Case Study: A Three-Helix Minibinder on Ribosomal Protein uL29

The target is uL29 from Actinomycetota, a protein of the large ribosomal subunit; the sequence used here may be one domain of it. The binder is a minibinder of 76 residues, built as three helices joined by loops. Everything below, structures and outcomes alike, was computed by a prediction model, and none of it has been tested at the bench.

Target sequence: MATKVTTTASDLDTASIVERLAEEKDRLFKLRLQNATGTLENTAGLRSARKEIARYETELRAREIEAAEALAQEQEEKA

Starting design: SAARRRLRRLIKRLERLLAEAKGGAGSKKFKPVREFIAIGKRILAKPDSEKVDRKLSAAADASERIIERIERLKSQ

Predicted complex (target, then binder):
């Protein structure tokens, strides 16, 4: 859970996070399809993909909040 | 496609909001906004495919969440 090795998400620019998130979701979809058809030999990839997705989504959401607050704060001052 | 049109509309709204911001679009404060706009435009420039459609939808969802939060903050 608390791993010091996973500082990469906070070091990535937002464009890289969006790209990697889309790639991990595509990977999870393919793994789920393989699992449903009985062709997936190692299910650890499912858990790993879900963990990476959650990590990227958390960081992305934080940046979405930063963007919204910056613009809303500017509009408040104008009022 | 629907995802492409949705993202294009949302990016245009973000650009309009950024253009209205005092201090200029280039201010450090608005870097996260510029990044989301840039991501959307990069994906919009790609030809259609299943991979790109998923990226279009993800970028649109992110942009929509930004706009919805702005609107909530304005209503308060």
């Amino acid at each position: 859970m608390a791993t010091k090795v996973t500082t990469t998400a906070s070091d990535l620019d937002t464009a890289s996070i969006v790209e990697r998130l889309a790639e991990e979701k595509d990977r999870l979809f393919k793994l789920r399809l393989q699992n449903a058809t009985g062709t997936l030999e190692n299910t650890a990839g499912l858990r790993s993909a879900r963990k990476e997705i959650a990590r990227y989504e958390t960081e992305l959401r934080a940046r979405e909040i930063e963007a919204a607050e910056a613009l809303a704060q500017e509009q408040e001052e104008k009022a | 496609s629907a995802a492409r049109r949705r993202l294009r509309r949302l990016i245009k709204r973000l650009e309009r909001l950024l253009a209205e911001a005092k201090g200029g679009a280039g201010s450090k404060k608005f870097k996260p906004v510029r990044e989301f706009i840039a991501i959307g435009k990069r994906i919009l420039a790609k030809p259609d495919s299943e991979k790109v459609d998923r990226k279009l939808s993800a970028a649109a969802d992110a942009s929509e969440r930004i706009i919805e939060r702005i609107e909530r903050l304005k209503s308060q």

The site lies on two helical stretches of the target. One runs from T14 to F29 and offers small and nonpolar residues (A15, V18, L21, A22) beside charged ones (E19, K25, D26). The other runs from L60 to K78. It carries a nonpolar strip (A67, A68, A70, L71, A72) bordered by many glutamates, among them E64, E66, E69, E74, E76 and E77. All three binder helices touched this surface in the starting design. Each variant below was compared with the working design, meaning the best found up to that point.

1. With L73→R in place, near the end of the binder's helix 3, the variant plausibly bound the target better in the prediction, and it became the working design. L73 had rested against the target's E69 and A72. R73 kept both contacts and added modelled salt bridges to E69 and E76, while the binder's R69 also gained one to E69. A likely reason is charge: a positive side chain suits a patch rich in glutamate better than a neutral one.

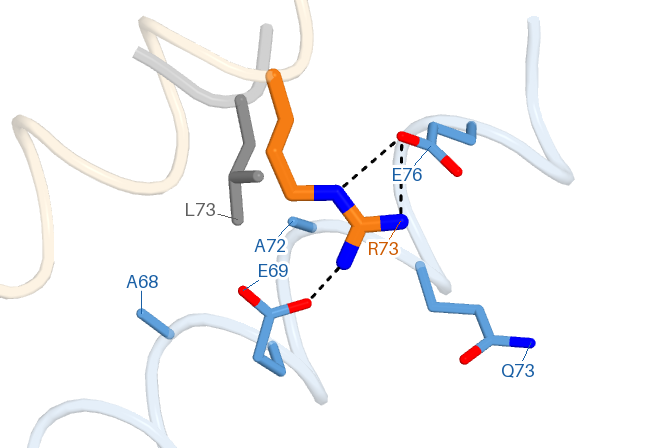
L73→R on the binder, with the old side chain gray, the new one orange, and target residues A68, E69, A72, Q73 and E76 blue. Here and below, any dashes link polar atoms that lie close in one sampled model; a bond that most other predictions lack is treated as absent in the text.

2. With E20→R and R73→Q made together, the variant was predicted to bind the target less tightly, so the working design stood. E20, in helix 1, had made a hydrogen bond through its backbone to the target's K78; R20 kept only a faint contact with Q75. At position 73, glutamine lost both salt bridges and most of the contact with E69 and A72. Either loss could have mattered, and this variant alone cannot separate them.

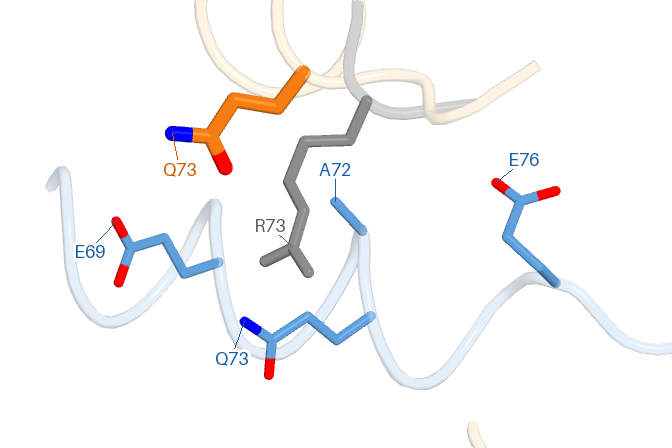
R73→Q on the binder, shown with target residues E69, A72, Q73 and E76.

3. Following R73→A, the binder was predicted to bind the target more weakly, and the substitution was dropped. The salt bridges to E69 and E76 disappeared, and A73 had only a slight contact with A72. Elsewhere, the binder's I70 lost its contact with A72, while K55 gained one with A22. The probable cause is that alanine is both uncharged and short, so it replaced neither the pairing nor the bulk of arginine.

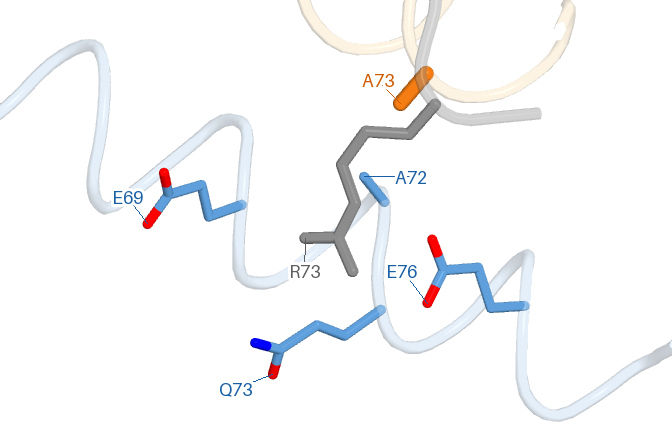
R73→A on the binder, shown with target residues E69, A72, Q73 and E76.

4. With L18→Q in place, in the middle of the binder's first helix, the variant plausibly bound the target worse by prediction, and the working design was unchanged. Both L18 and Q18 had only a marginal contact with the target's L71. The binder's E20 gained a hydrogen bond to Q75 and K55 a contact with E19, but I70 lost A72 and R73 lost its packing against E69. A polar side chain may be a poorer neighbor for L71 than leucine, though such small changes in contact do not settle the matter.

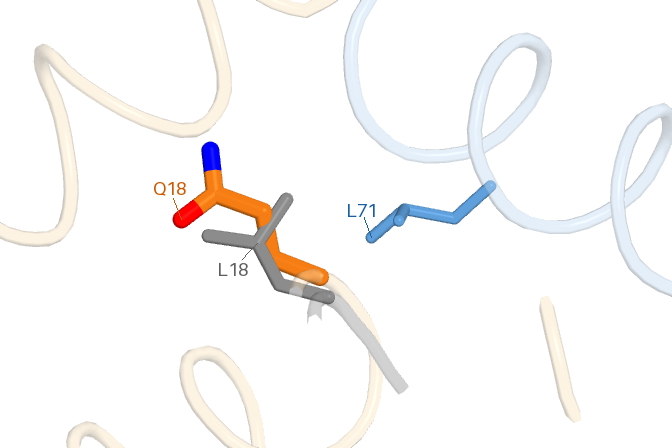
L18→Q on the binder, shown with target residue L71.

5. With L18→E, the binder appeared, in the prediction, to bind the target less tightly, and the substitution was not kept. The direct contact with L71 was again marginal before and after. Nearby, however, the binder's L17 lost its own contact with L71, and K22 lost the hydrogen bond its backbone had made to E74. The result is consistent with a negative charge being unwelcome beside a nonpolar leucine, on a target surface that is already acidic.

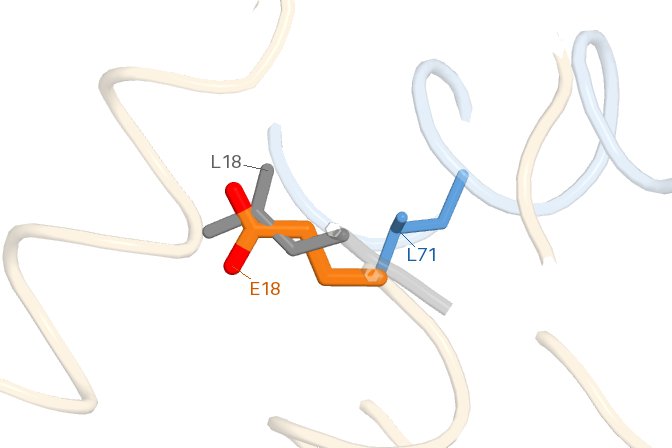
L18→E on the binder, shown with target residue L71.

6. Following E35→N, in helix 2, the binder was predicted to bind the target more weakly, and E35 was retained. E35 had leaned against the target's T14 and hydrogen-bonded to it; N35 made no lasting contact with the target. The backbone hydrogen bond from the binder's K22 to E74 was lost as well. Loss of the polar contact with T14 is a reasonable explanation, but the change at K22 may have contributed.

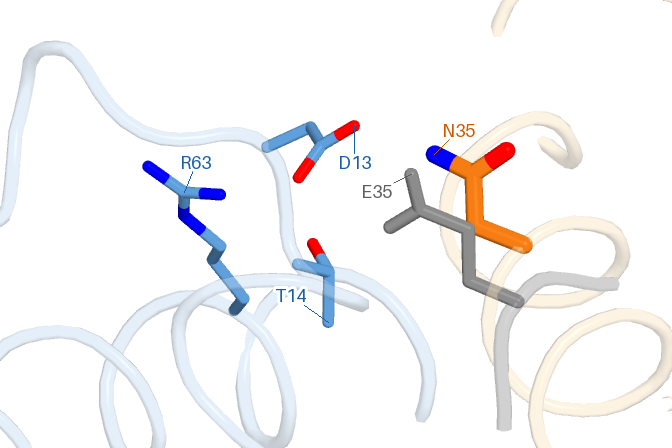
E35→N on the binder, shown with target residues D13, T14 and R63.

7. With R65→Y in place, in helix 3, the variant plausibly bound the target worse in the prediction, so R65 stayed. R65 sat near the target's R61, a like charge, but also formed a salt bridge with E64. Y65 still lay against R61 and E64, without the salt bridge, and the binder's R73 lost its packing against E69. The aromatic ring brought size but no charge, which probably left E64 without its partner.

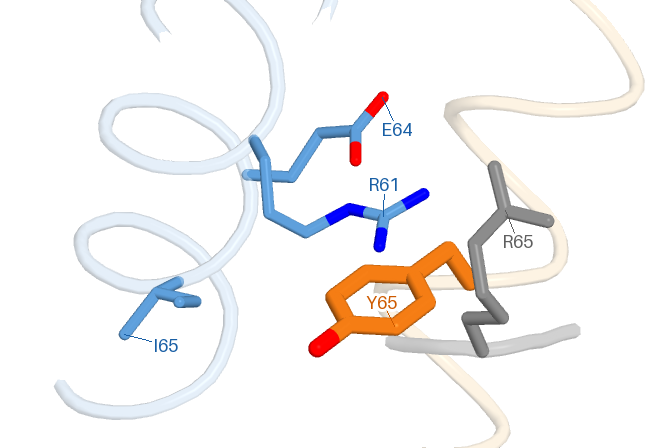
R65→Y on the binder, shown with target residues R61, E64 and I65.

8. With A58→V, the binder appeared, in the prediction, to bind the target more tightly, and the variant became the working design, now carrying R73 and V58. A58, in helix 3, had made no steady contact with the target. V58 reached V18, L21 and A22. Around it, the binder's F36 gained contact with A67, and R54 with A22 and K25, while E35 lost its packing against T14 and I70 its contact with A72. The likely benefit is a modest increase in nonpolar bulk facing a nonpolar patch.

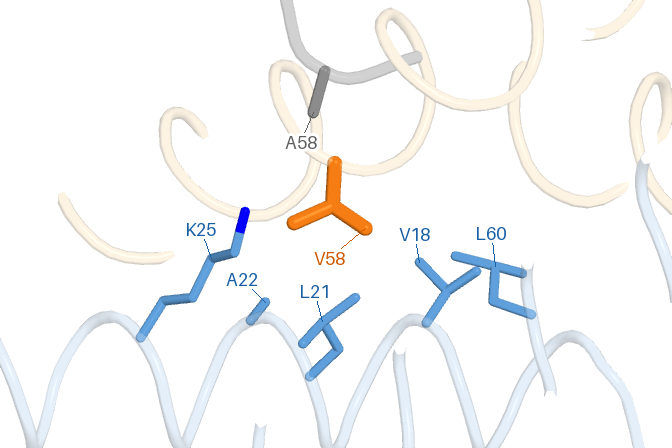
A58→V on the binder, shown with target residues V18, L21, A22, K25 and L60.

9. Following K22→P, in the loop after helix 1, the binder was predicted to bind the target about as strongly as before, and the substitution was not carried forward. K22 had touched the target's E74 and hydrogen-bonded to it through its backbone. P22 kept the contact but not the hydrogen bond. The surviving contact may have been enough to hold the prediction level.

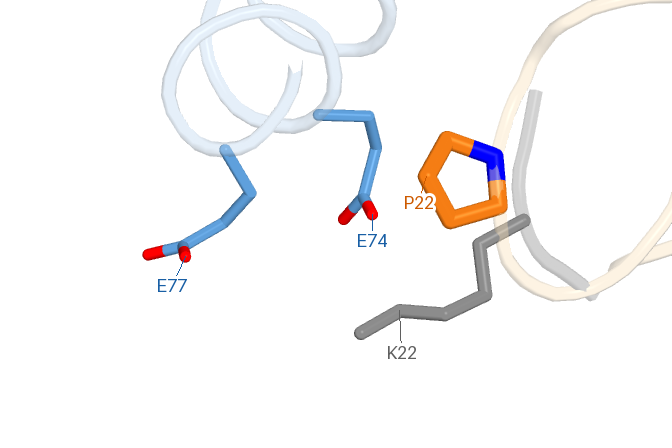
K22→P on the binder, shown with target residues E74 and E77.

10. With R54→A and K55→Q made together, both in helix 3, the variant plausibly bound the target about the same in the prediction, and neither substitution was kept. R54 had lain against A22, K25 and D26; A54 kept only A22. K55 had touched E19 and A22 and formed a salt bridge with E19; Q55 kept only A22. The binder's K46, however, formed a new salt bridge with E19, which may have compensated in part. The two effects cannot be told apart.

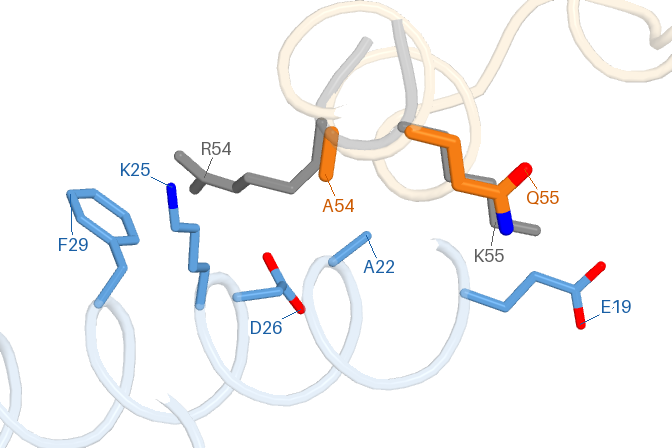
R54→A and K55→Q on the binder, shown with target residues E19, A22, K25, D26 and F29.

11. With F36→N, in helix 2, the binder appeared, in the prediction, to bind the target less tightly, and F36 was retained. The phenylalanine had reached T14, L60, R63, E64 and A67, thus bridging both stretches of the site. N36 made no steady contact with any of them. A small polar side chain probably could not fill the space left by a large aromatic one.

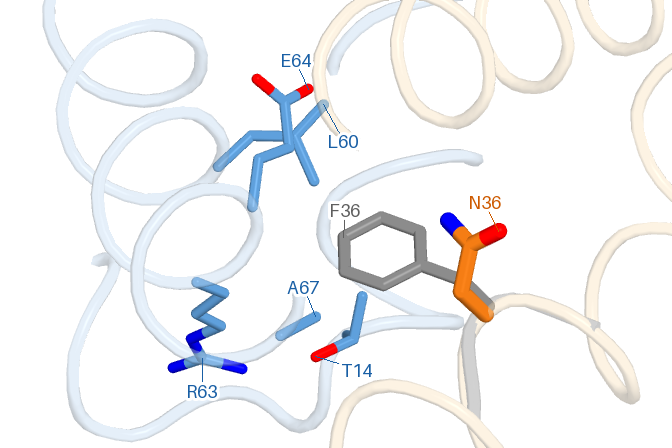
F36→N on the binder, shown with target residues T14, L60, R63, E64 and A67.

12. Following P32→L, near the start of helix 2, the binder was predicted to bind the target about as strongly as before, and P32 stayed. P32 had touched the target's E66 and A67; L32 kept both and added R63. Both side chains are nonpolar, and the extra contact brought no clear predicted gain.

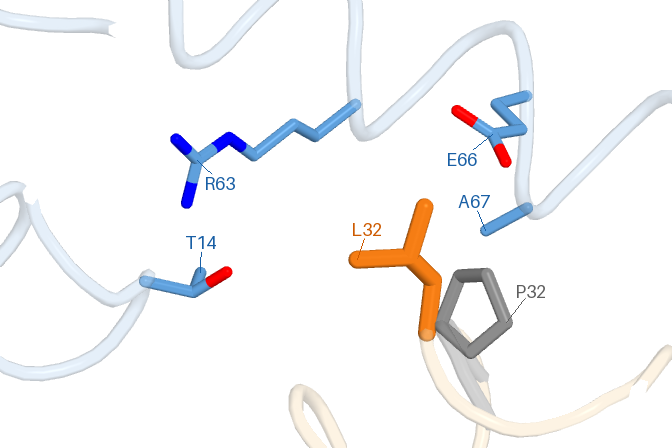
P32→L on the binder, shown with target residues T14, R63, E66 and A67.

13. With F30→E and K74→M made together, the variant plausibly bound the target better in the prediction and became the working design. F30, in helix 2, had covered A70, L71 and E74; E30 touched only E74, a like charge. K74, in helix 3, had made no steady contact, whereas M74 rested against Q75. In helix 1, L18 gained L71, and A21 gained L71 and Q75. Against this, K29 lost its salt bridge with E74, P32 its contact with E66, and E35 its hydrogen bond to T14. The contacts do not fully explain the gain, and it cannot be assigned to either substitution.

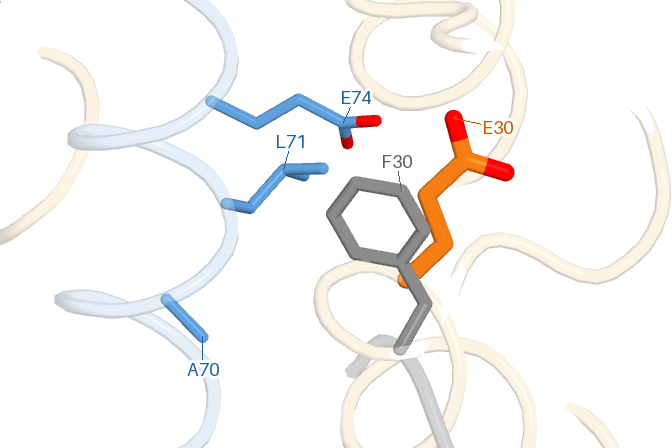
F30→E on the binder, shown with target residues A70, L71 and E74.

14. With R73→L, the binder appeared, in the prediction, to bind the target about as tightly as before, and R73 was kept. L73 lost the salt bridges to E69 and E76 but still lay against E69 and A72. The binder's A21 lost its contact with Q75, and R69 its packing against E69. Retained bulk may have offset the lost charge in this altered background.

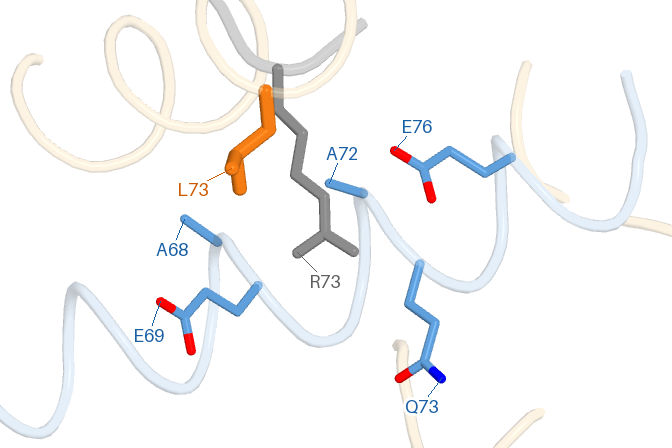
R73→L on the binder, shown with target residues A68, E69, A72, Q73 and E76.

15. Following R73→H, the binder was predicted to bind the target about as strongly as before, and again R73 was kept. H73 exchanged the salt bridges for a hydrogen bond to E69, while still touching E69 and A72. As with leucine, the preserved contact surface may account for the level result.

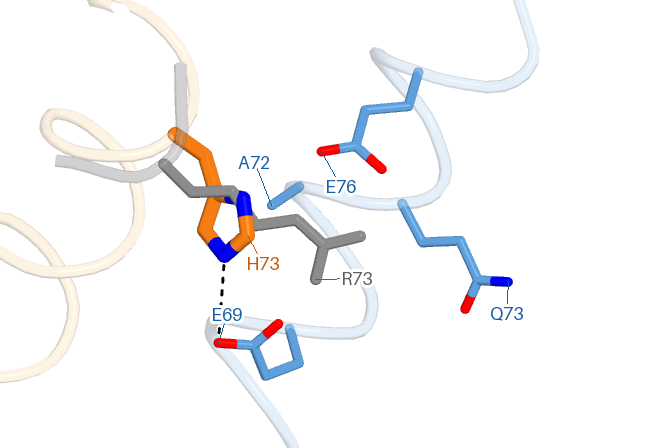
R73→H on the binder, shown with target residues E69, A72, Q73 and E76.

16. With E35→D in place, the variant plausibly bound the target about the same in the prediction, and the working design was unchanged. By this stage E35 had only a slight contact with T14, and D35 had none that lasted; the binder's A21 also lost Q75. Aspartate keeps the charge but is shorter, and there was little contact left here to lose.

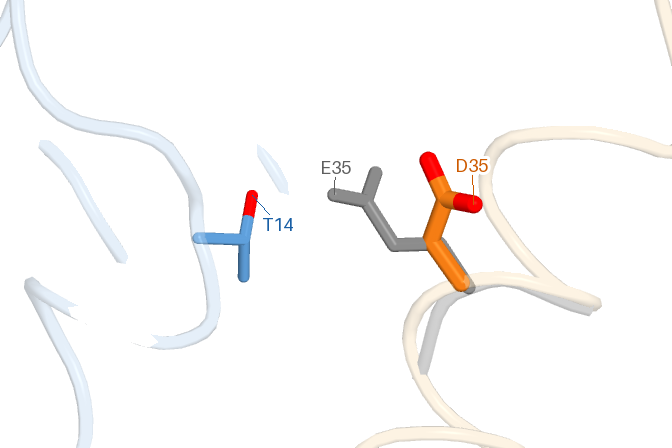
E35→D on the binder, shown with target residue T14.

The overall best was the design reached with F30→E and K74→M, which also carried L73→R and A58→V. It was predicted to be far better than the starting design, with a confidently modelled interface.

Final design: SAARRRLRRLIKRLERLLAEAKGGAGSKKEKPVREFIAIGKRILAKPDSEKVDRKLSVAADASERIIERIERRMSQ

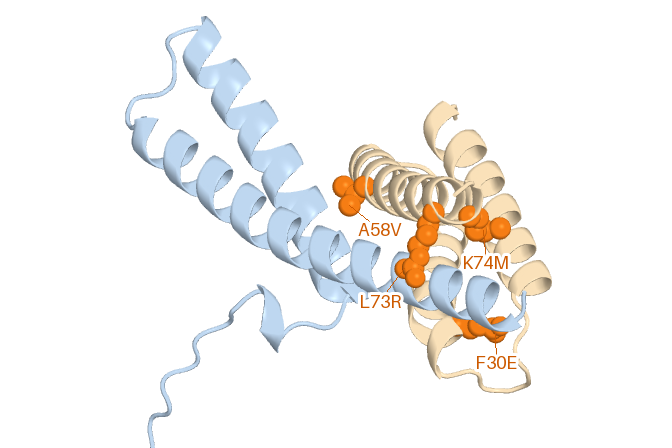
The whole final complex, with the target pale blue, the binder pale orange, and the side chains that differ from the start shown as orange spheres.

Taken together, the predictions favor a binder that matches the two characters of this site. Against the nonpolar patches, they favor F36, a large aromatic reaching both target stretches, and V58, a compact nonpolar side chain against V18, L21 and A22. Leucine at 18 was preferred to glutamine or glutamate near L71. Against the glutamates, they favor arginine at 65, paired with E64. Arginine at 73 improved on the original leucine and outdid alanine, but leucine and histidine matched it once positions 30 and 74 had changed, so contact with E69 and A72 seems to matter there as well as charge.

Positions 22 and 32 tolerated the single changes tried, and 54 and 55 tolerated a joint one. At 35, asparagine was disfavored while a contact with T14 existed, yet aspartate was neutral after that contact had faded. The pair E30 and M74 was favored only as a pair, so neither should be taken as a rule. What the predictions advise against is a small or polar residue in place of F36, a polar or acidic one at 18, and the loss of the positive charge at 65.